An antibody Fv against a HicB family antitoxin

The binder, an antibody Fv, covered two helical stretches and the short loop between them on a toxin-antitoxin system HicB family antitoxin from the Terrabacteria group. The helices mixed charged side chains with alanines and a tyrosine, and the loop presented a leucine, an arginine and a serine.

Target sequence: MSEKKRFLLRIDPRVYAAIEKWAADDLRSVNAQMEYVLSEALKRAGRYPRPRPAEEASEGRASDDGAPPDGDA

Starting design: VH: QVQLQQSGAEVKKPGSSVKVSCKASGGSISDGPISWVRQAPGQGLEWMGGIDVILDSTNYAQKFQGRVTITADESTSTAYMELSSLRSEDTAVYYCAQVSRRGGGLYYWGKGTLVTVSS VL: SYVLTQPPSASGTPGQRVAISCSGSNSNKKIVNAHWYQQLPGAAPKLLIYSNSKRASGVPDRFSGSNSGTSASLAISRLQSEDEADYYCAAYDISSDSLVFGGGTKVTVL

Structure prediction before any mutation:
Amino acid sequence: MSEKKRFLLRIDPRVYAAIEKWAADDLRSVNAQMEYVLSEALKRAGRYPRPRPAEEASEGRASDDGAPPDGDA
Amino acid sequence: QVQLQQSGAEVKKPGSSVKVSCKASGGSISDGPISWVRQAPGQGLEWMGGIDVILDSTNYAQKFQGRVTITADESTSTAYMELSSLRSEDTAVYYCAQVSRRGGGLYYWGKGTLVTVSS
Amino acid sequence: SYVLTQPPSASGTPGQRVAISCSGSNSNKKIVNAHWYQQLPGAAPKLLIYSNSKRASGVPDRFSGSNSGTSASLAISRLQSEDEADYYCAAYDISSDSLVFGGGTKVTVL
Repeated sequence: MSEKKRFLLRIDPRVYAAIEKWAADDLRSVNAQMEYVLSEALKRAGRYPRPRPAEEASEGRASDDGAPPDGDA
Repeated sequence: QVQLQQSGAEVKKPGSSVKVSCKASGGSISDGPISWVRQAPGQGLEWMGGIDVILDSTNYAQKFQGRVTITADESTSTAYMELSSLRSEDTAVYYCAQVSRRGGGLYYWGKGTLVTVSS
Repeated sequence: SYVLTQPPSASGTPGQRVAISCSGSNSNKKIVNAHWYQQLPGAAPKLLIYSNSKRASGVPDRFSGSNSGTSASLAISRLQSEDEADYYCAAYDISSDSLVFGGGTKVTVL
């Protein structure tokens, strides 16, 4: 499907370890757990992007690594 | 009060496929990751793989890679596990289970689906 | 492949304490978070413990868990006849993105 945005994250090792334990509890990879936590934080802040209307499979479309995420209306 | 309702028992021949369903009611299959766990008669629990519907993410145990496909249909709140190229040793009870919305381990469990593979 | 090892059986009389160990196949490989499941005869498994030591909702406080890093333990204090069941540890192996179950321990109440 669409490629995920990649970037280097530098965080406190203790925060990383906490996320790692949380991921293990919820049966997710660390990457998936981080994405889940960020998504939930965006929802709580009213900043989560809205689902796109019935999307065809957009093949080969890659997100630019420097582009900020957008919310759809 | 989430309930995971699984499809009924099946009898299959070697070489065929089986697709077991798991419908969430009182909650949604998007509330937390769903795993498929099987148990052969008199044996222990064996994790087969799982799906996180929100993240559109699946993972499979290496033993089953290439034979198992886990999918979900959010509109019907139903997850599916399909196991192909069945052998007699695939005879087992197949469970679906879900991590609750609050997290933690596999809190909700289906009652299991007996799949018997016999020639 | 990552394996979790449990004793095949354990027993006690009512009121006693029974403990079940769960250790990794490689003594240098840590168990990040242990989960424990109870399976009564003929029933689906039931979550007892997650995050090494947290009890799932509705689980009595006589069930407790701990983790020393490479070995996890489930303890059942004040053992009761209804505790006769199979008990499975589980841990998520981050390197393989897989949940791993131990082989199970049958607890008998004498």

Nothing was measured at the bench; structures and outcomes alike were computed. Binder residues carry HC or LC for the heavy or light chain and are numbered sequentially along each chain. Residues without a prefix belong to the target.

The first step was HC P33W, at a CDR-H1 proline that rested against R28 in the target's loop. The variant was predicted to bind worse than the starting design and was dropped. It could not be placed reliably on the target, perhaps because the indole needed more room than the compact proline had occupied.

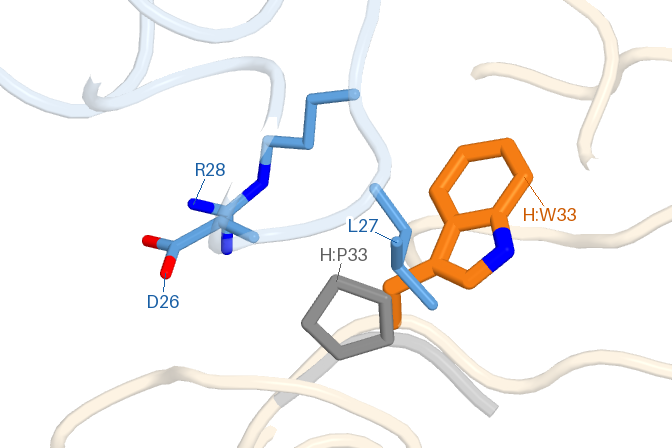
HC P33W near D26, L27 and R28, with the old side chain gray, the new one orange and target residues blue. The close-ups each come from a single predicted structure, whose polar contacts are dashed; the text follows the consensus of the predictions, so the two can differ.

LC H35Y replaced a CDR-L1 histidine lying against D25. The modelled interface deteriorated, and the histidine stayed. No dependable binding arrangement emerged, so crowding by the longer ring was only a possible explanation.

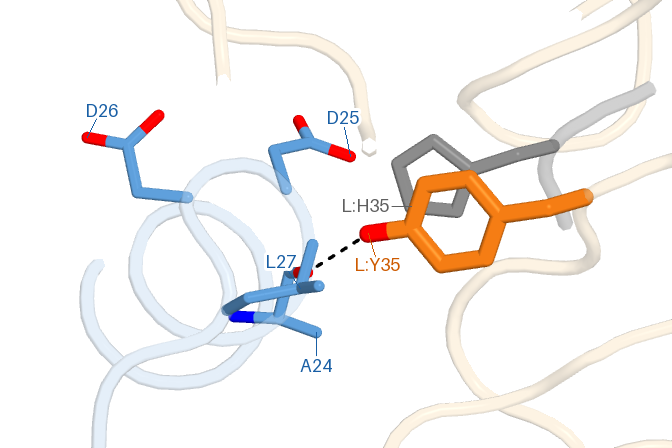
LC H35Y beside target residues A24 to L27.

HC D52N put an amide in place of the CDR-H2 carboxylate that formed a salt bridge with R28. Predicted binding worsened, and the aspartate was retained. The variant's position on the target was uncertain, but since the two side chains are nearly the same size, the missing charge was the likely cause.

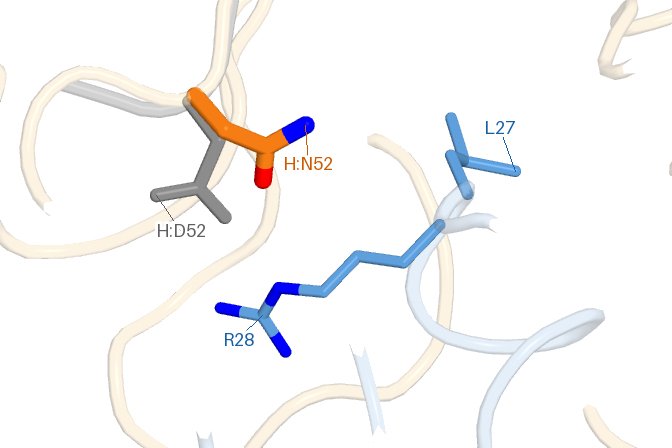
HC D52N, overlaid on the earlier design's pose, with L27 and R28.

HC I54Y changed a CDR-H2 isoleucine that had no consistent contact with the target. The modelled interface improved, making this the best design so far. The binder shifted, and the tyrosine lay against Y36, S39 and K43 while hydrogen bonding to E40 and K43. Its ring probably supplied the reach to this helix, with a hydroxyl suited to both charged partners.

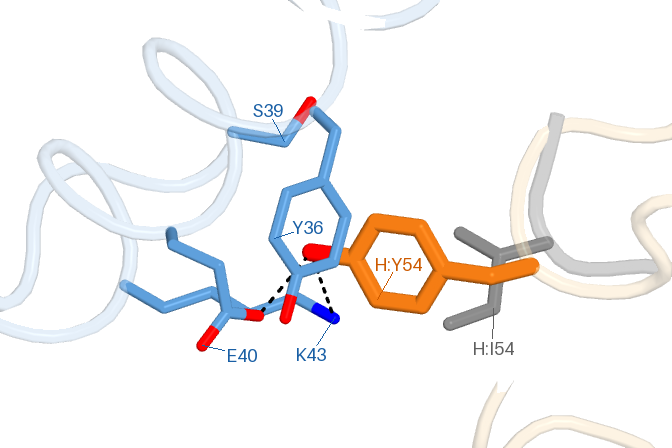
HC I54Y with Y36, S39, E40 and K43.

Nearby, HC D56E lengthened an aspartate that also lacked a regular partner. Predicted binding hardly changed, and the substitution was not kept. The binder moved and LC V32 met E20, but the glutamate itself found no lasting contact.

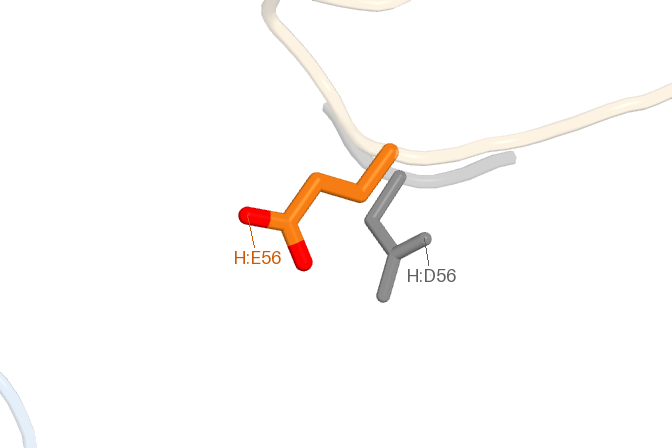
HC D56E, with no target residue near enough to draw.

In CDR-L3, LC I94T replaced an isoleucine that leaned on E20 and V30. The variant was predicted to bind better and became the best design so far. The binder settled differently, with the threonine only grazing E20, R28 and V30. These faint contacts did not explain the gain, though a smaller, polar residue may have suited the charged surroundings.

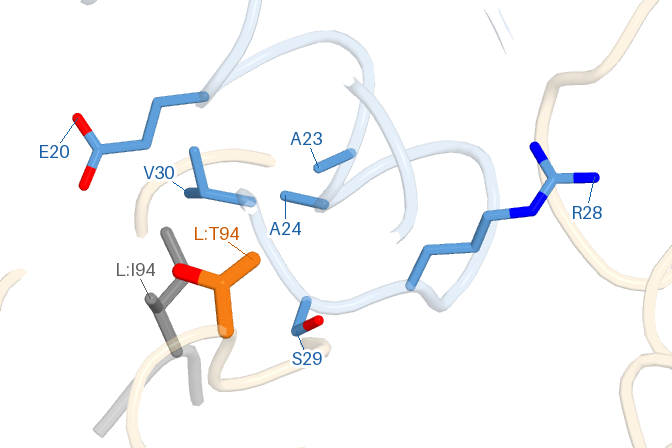
LC I94T among target residues including E20, R28 and V30.

HC V99A trimmed a CDR-H3 valine that sat against D26 and L27. The modelled interface deteriorated sharply, so the valine remained. No reliable complex was obtained. The two lost methyl groups had plausibly helped to bury the hydrophobic side chain of L27.

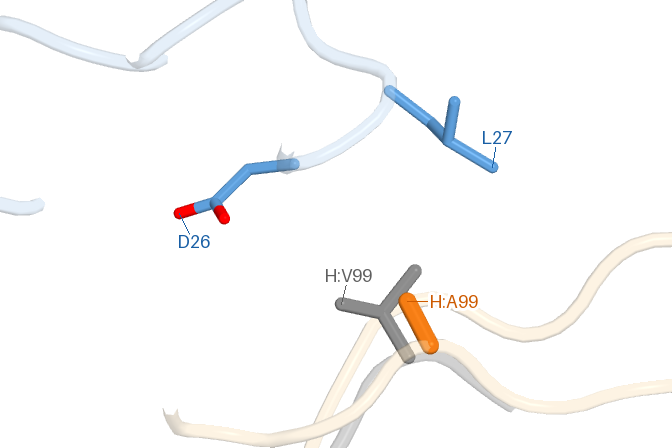
HC V99A beside D26 and L27.

HC G104V added a side chain to a CDR-H3 glycine whose backbone hydrogen bonded to D26. The prediction was about level, and the glycine stayed. The valine lacked that bond and merely brushed D25 and D72, while LC N33 gained contact with A24. Small gains and losses may have cancelled.

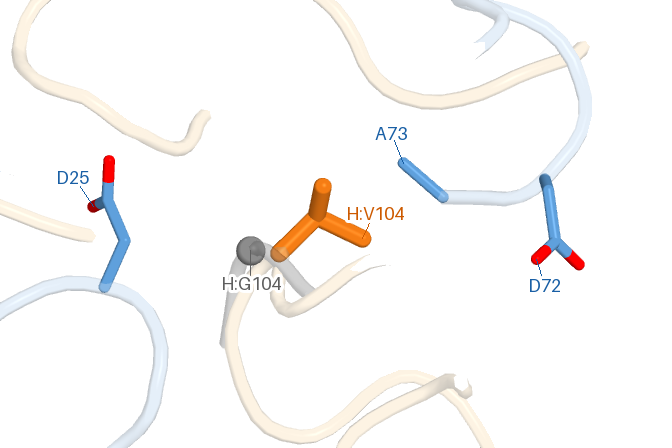
HC G104V with D25, D72 and A73, the old binder overlaid on the new pose.

LC S51K altered a CDR-L2 serine that hydrogen bonded to D25 through both backbone and side chain. This design was predicted to bind much worse and was discarded. Its placement was unresolved. Although lysine complements aspartate in charge, it was probably too long for a site where serine fitted closely.

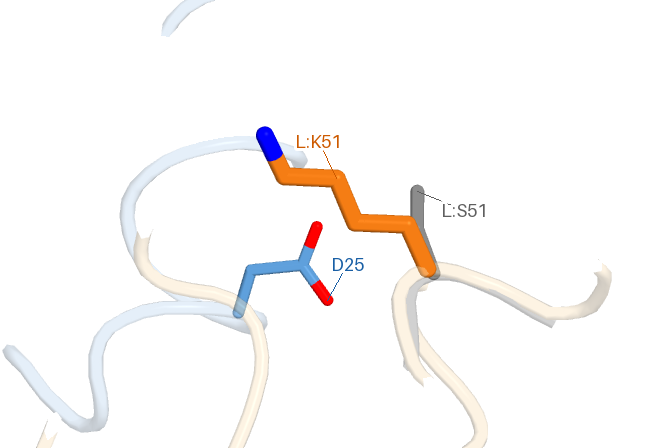
LC S51K, overlaid on the earlier design's pose, with D25.

HC P33Y returned to the proline against R28. The modelled interface deteriorated, and proline was again retained. The tyrosine touched L27 instead of R28, LC N33 traded packing against D25 for A24, and LC Y92 lost A24. Together with the tryptophan result, this suggested a position ill suited to large aromatic rings.

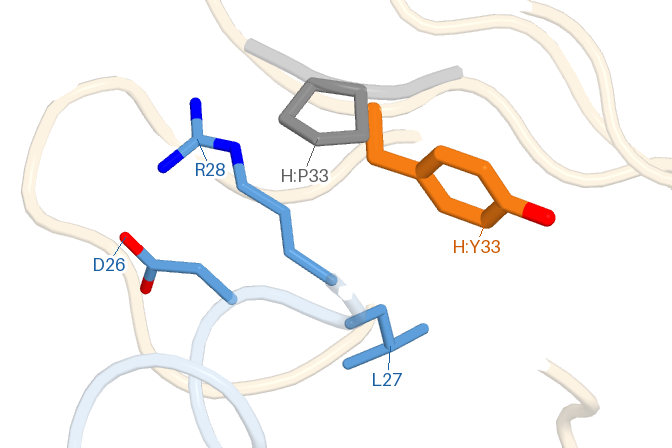
HC P33Y near D26, L27 and R28.

LC T94D placed a carboxylate where threonine had lightly touched E20, R28 and V30. Predicted binding improved, and the aspartate was carried forward. In a shifted complex it nestled against S29 and V30 and hydrogen bonded to the V30 backbone. LC N33 again moved its packing from D25 to A24, which LC Y92 left. A short acceptor able to meet a backbone amide was the likely advantage.

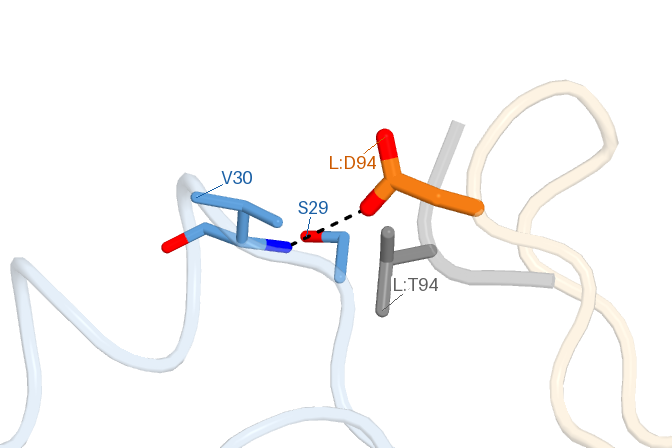
LC T94D with S29 and V30, the old binder overlaid on the new pose.

HC R101P exchanged a CDR-H3 arginine that made no persistent target contact. The modelled interface was neither better nor worse, and the arginine was kept. Proline found no partner either. As the binder moved, LC H35 switched its hydrogen bond from the A24 backbone to D25, HC G104 lost its bond to D26, and LC D94 lost its packing against V30.

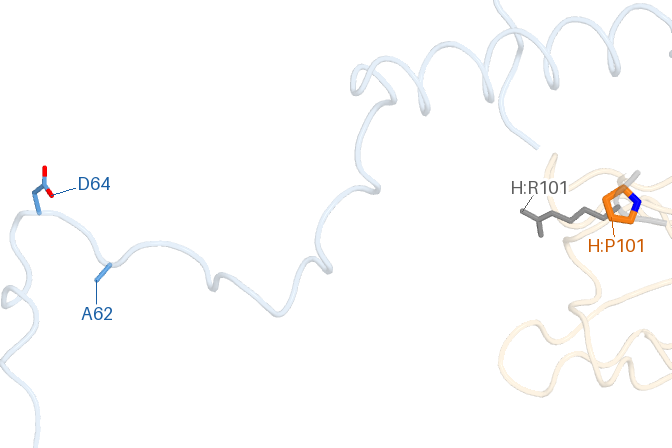
HC R101P with A62 and D64.

LC N33S shortened a CDR-L1 asparagine that touched K21 and A24 and hydrogen bonded to D25 and the K21 backbone. The modelled interface improved, giving a new best design so far. Serine hydrogen bonded to K21 and D25 and lay against A24 and D25. HC G104 gained a backbone-to-backbone bond with D25, while LC S51 gained a bond to K21 and lost the one from its own backbone to D25. The smaller residue may have let the neighbouring loops fit around this helix more closely.

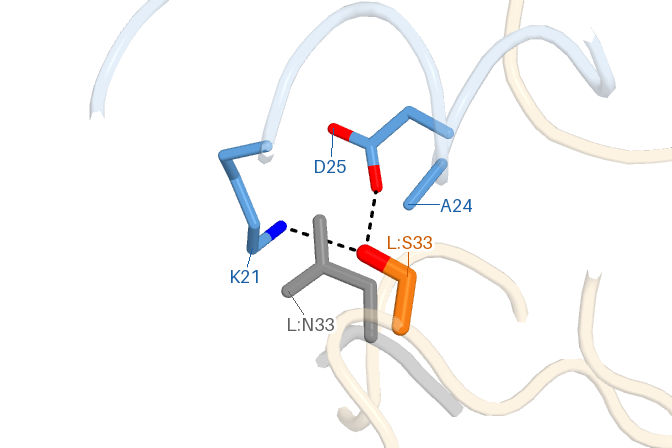
LC N33S with K21, A24 and D25.

LC Y92E replaced the CDR-L3 tyrosine spread across L27, R28 and S29. Predicted binding fell steeply, and the substitution was rejected. Glutamate still touched L27 and R28 but lost S29 and formed no salt bridge with the arginine. It probably covered the loop less well than a ring and brought a charge close to the leucine.

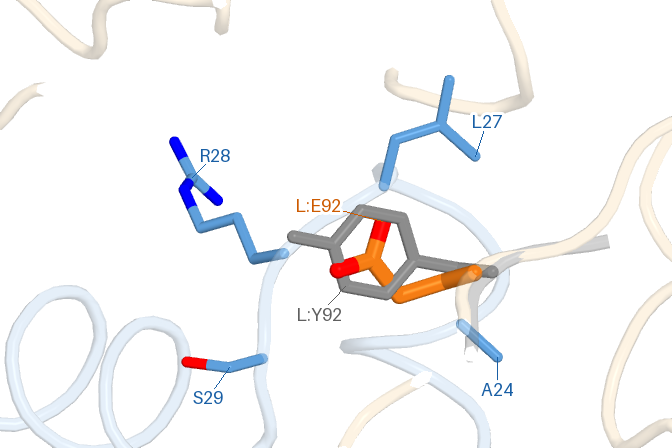
LC Y92E with A24, L27, R28 and S29.

HC G105S changed a CDR-H3 glycine that shared a backbone-to-backbone hydrogen bond with D25. The variant was expected to bind about equally well and was not adopted. Serine preserved that bond, but HC G104 lost its bonds to D25 and D26, and LC S33 its packing against D25. The contacts did not reveal why these losses cost so little.

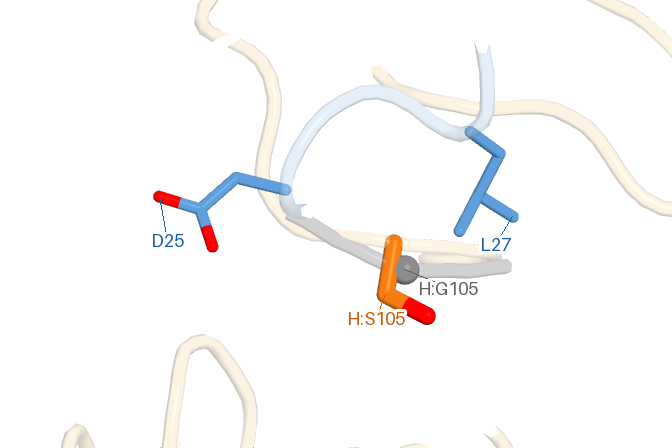
HC G105S near D25 and L27.

LC D94H substituted the aspartate that adjoined S29 and V30 and bonded to the V30 backbone. The modelled interface deteriorated, leaving aspartate in place. Histidine bonded to the E20 backbone instead and touched E20, A23, A24 and V30. LC Y92 and LC D97 gained contacts, whereas LC S33 lost its bond to K21 and its packing against D25. Broader contact apparently did not compensate, consistent with a preference for a small polar residue here.

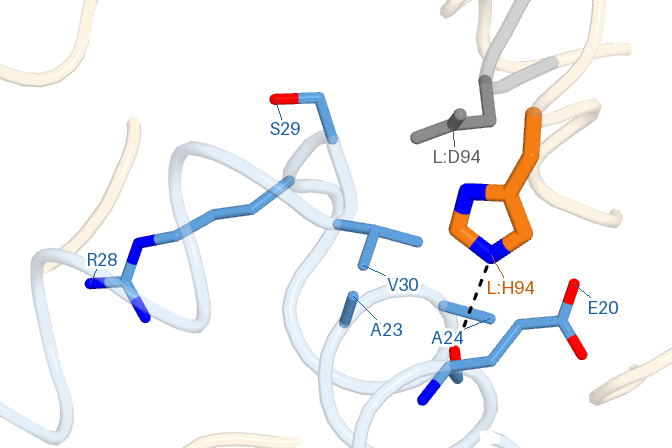
LC D94H among target residues including E20, A23, A24 and V30.

The best design overall was HC I54Y + LC N33S + LC I94D, the aspartate having arrived by way of threonine. It was predicted to bind far better than the start, and its interface was modelled with confidence.

Final design: VH: QVQLQQSGAEVKKPGSSVKVSCKASGGSISDGPISWVRQAPGQGLEWMGGIDVYLDSTNYAQKFQGRVTITADESTSTAYMELSSLRSEDTAVYYCAQVSRRGGGLYYWGKGTLVTVSS VL: SYVLTQPPSASGTPGQRVAISCSGSNSNKKIVSAHWYQQLPGAAPKLLIYSNSKRASGVPDRFSGSNSGTSASLAISRLQSEDEADYYCAAYDDSSDSLVFGGGTKVTVL

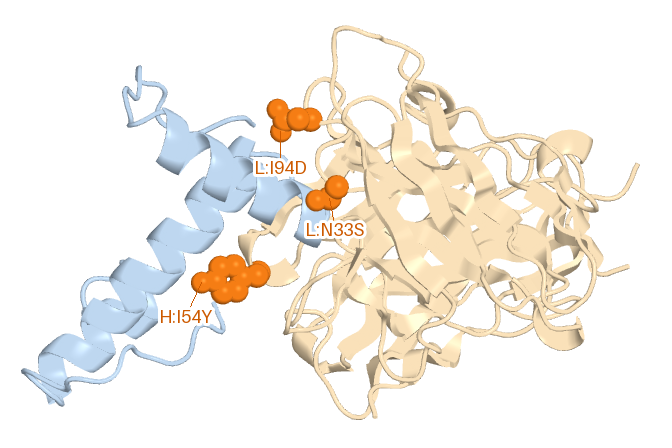
The final complex, with the target pale blue, the binder pale orange and side chains that differ from the start as orange spheres.

The predictions favored a binder that enclosed the target's loop, with HC V99, HC L106, LC L99 and the ring of LC Y92 around L27, and the compact HC P33 and negatively charged HC D52 at R28. Near K21 and D25 they favored small hydrogen-bonding side chains at LC 33 and LC 51, with histidine retained at LC 35. Aspartate at LC 94 suited the V30 backbone, and tyrosine at HC 54 extended the interface to E40 and K43. Substitutions at HC 56, 101, 104 and 105 made little difference. The predictions argued against added bulk at HC 33, LC 35, LC 51 or LC 94 and against neutralizing HC D52. The heaviest predicted penalties came from shrinking HC V99, putting lysine at LC 51 and exchanging the ring of LC Y92 for a carboxylate.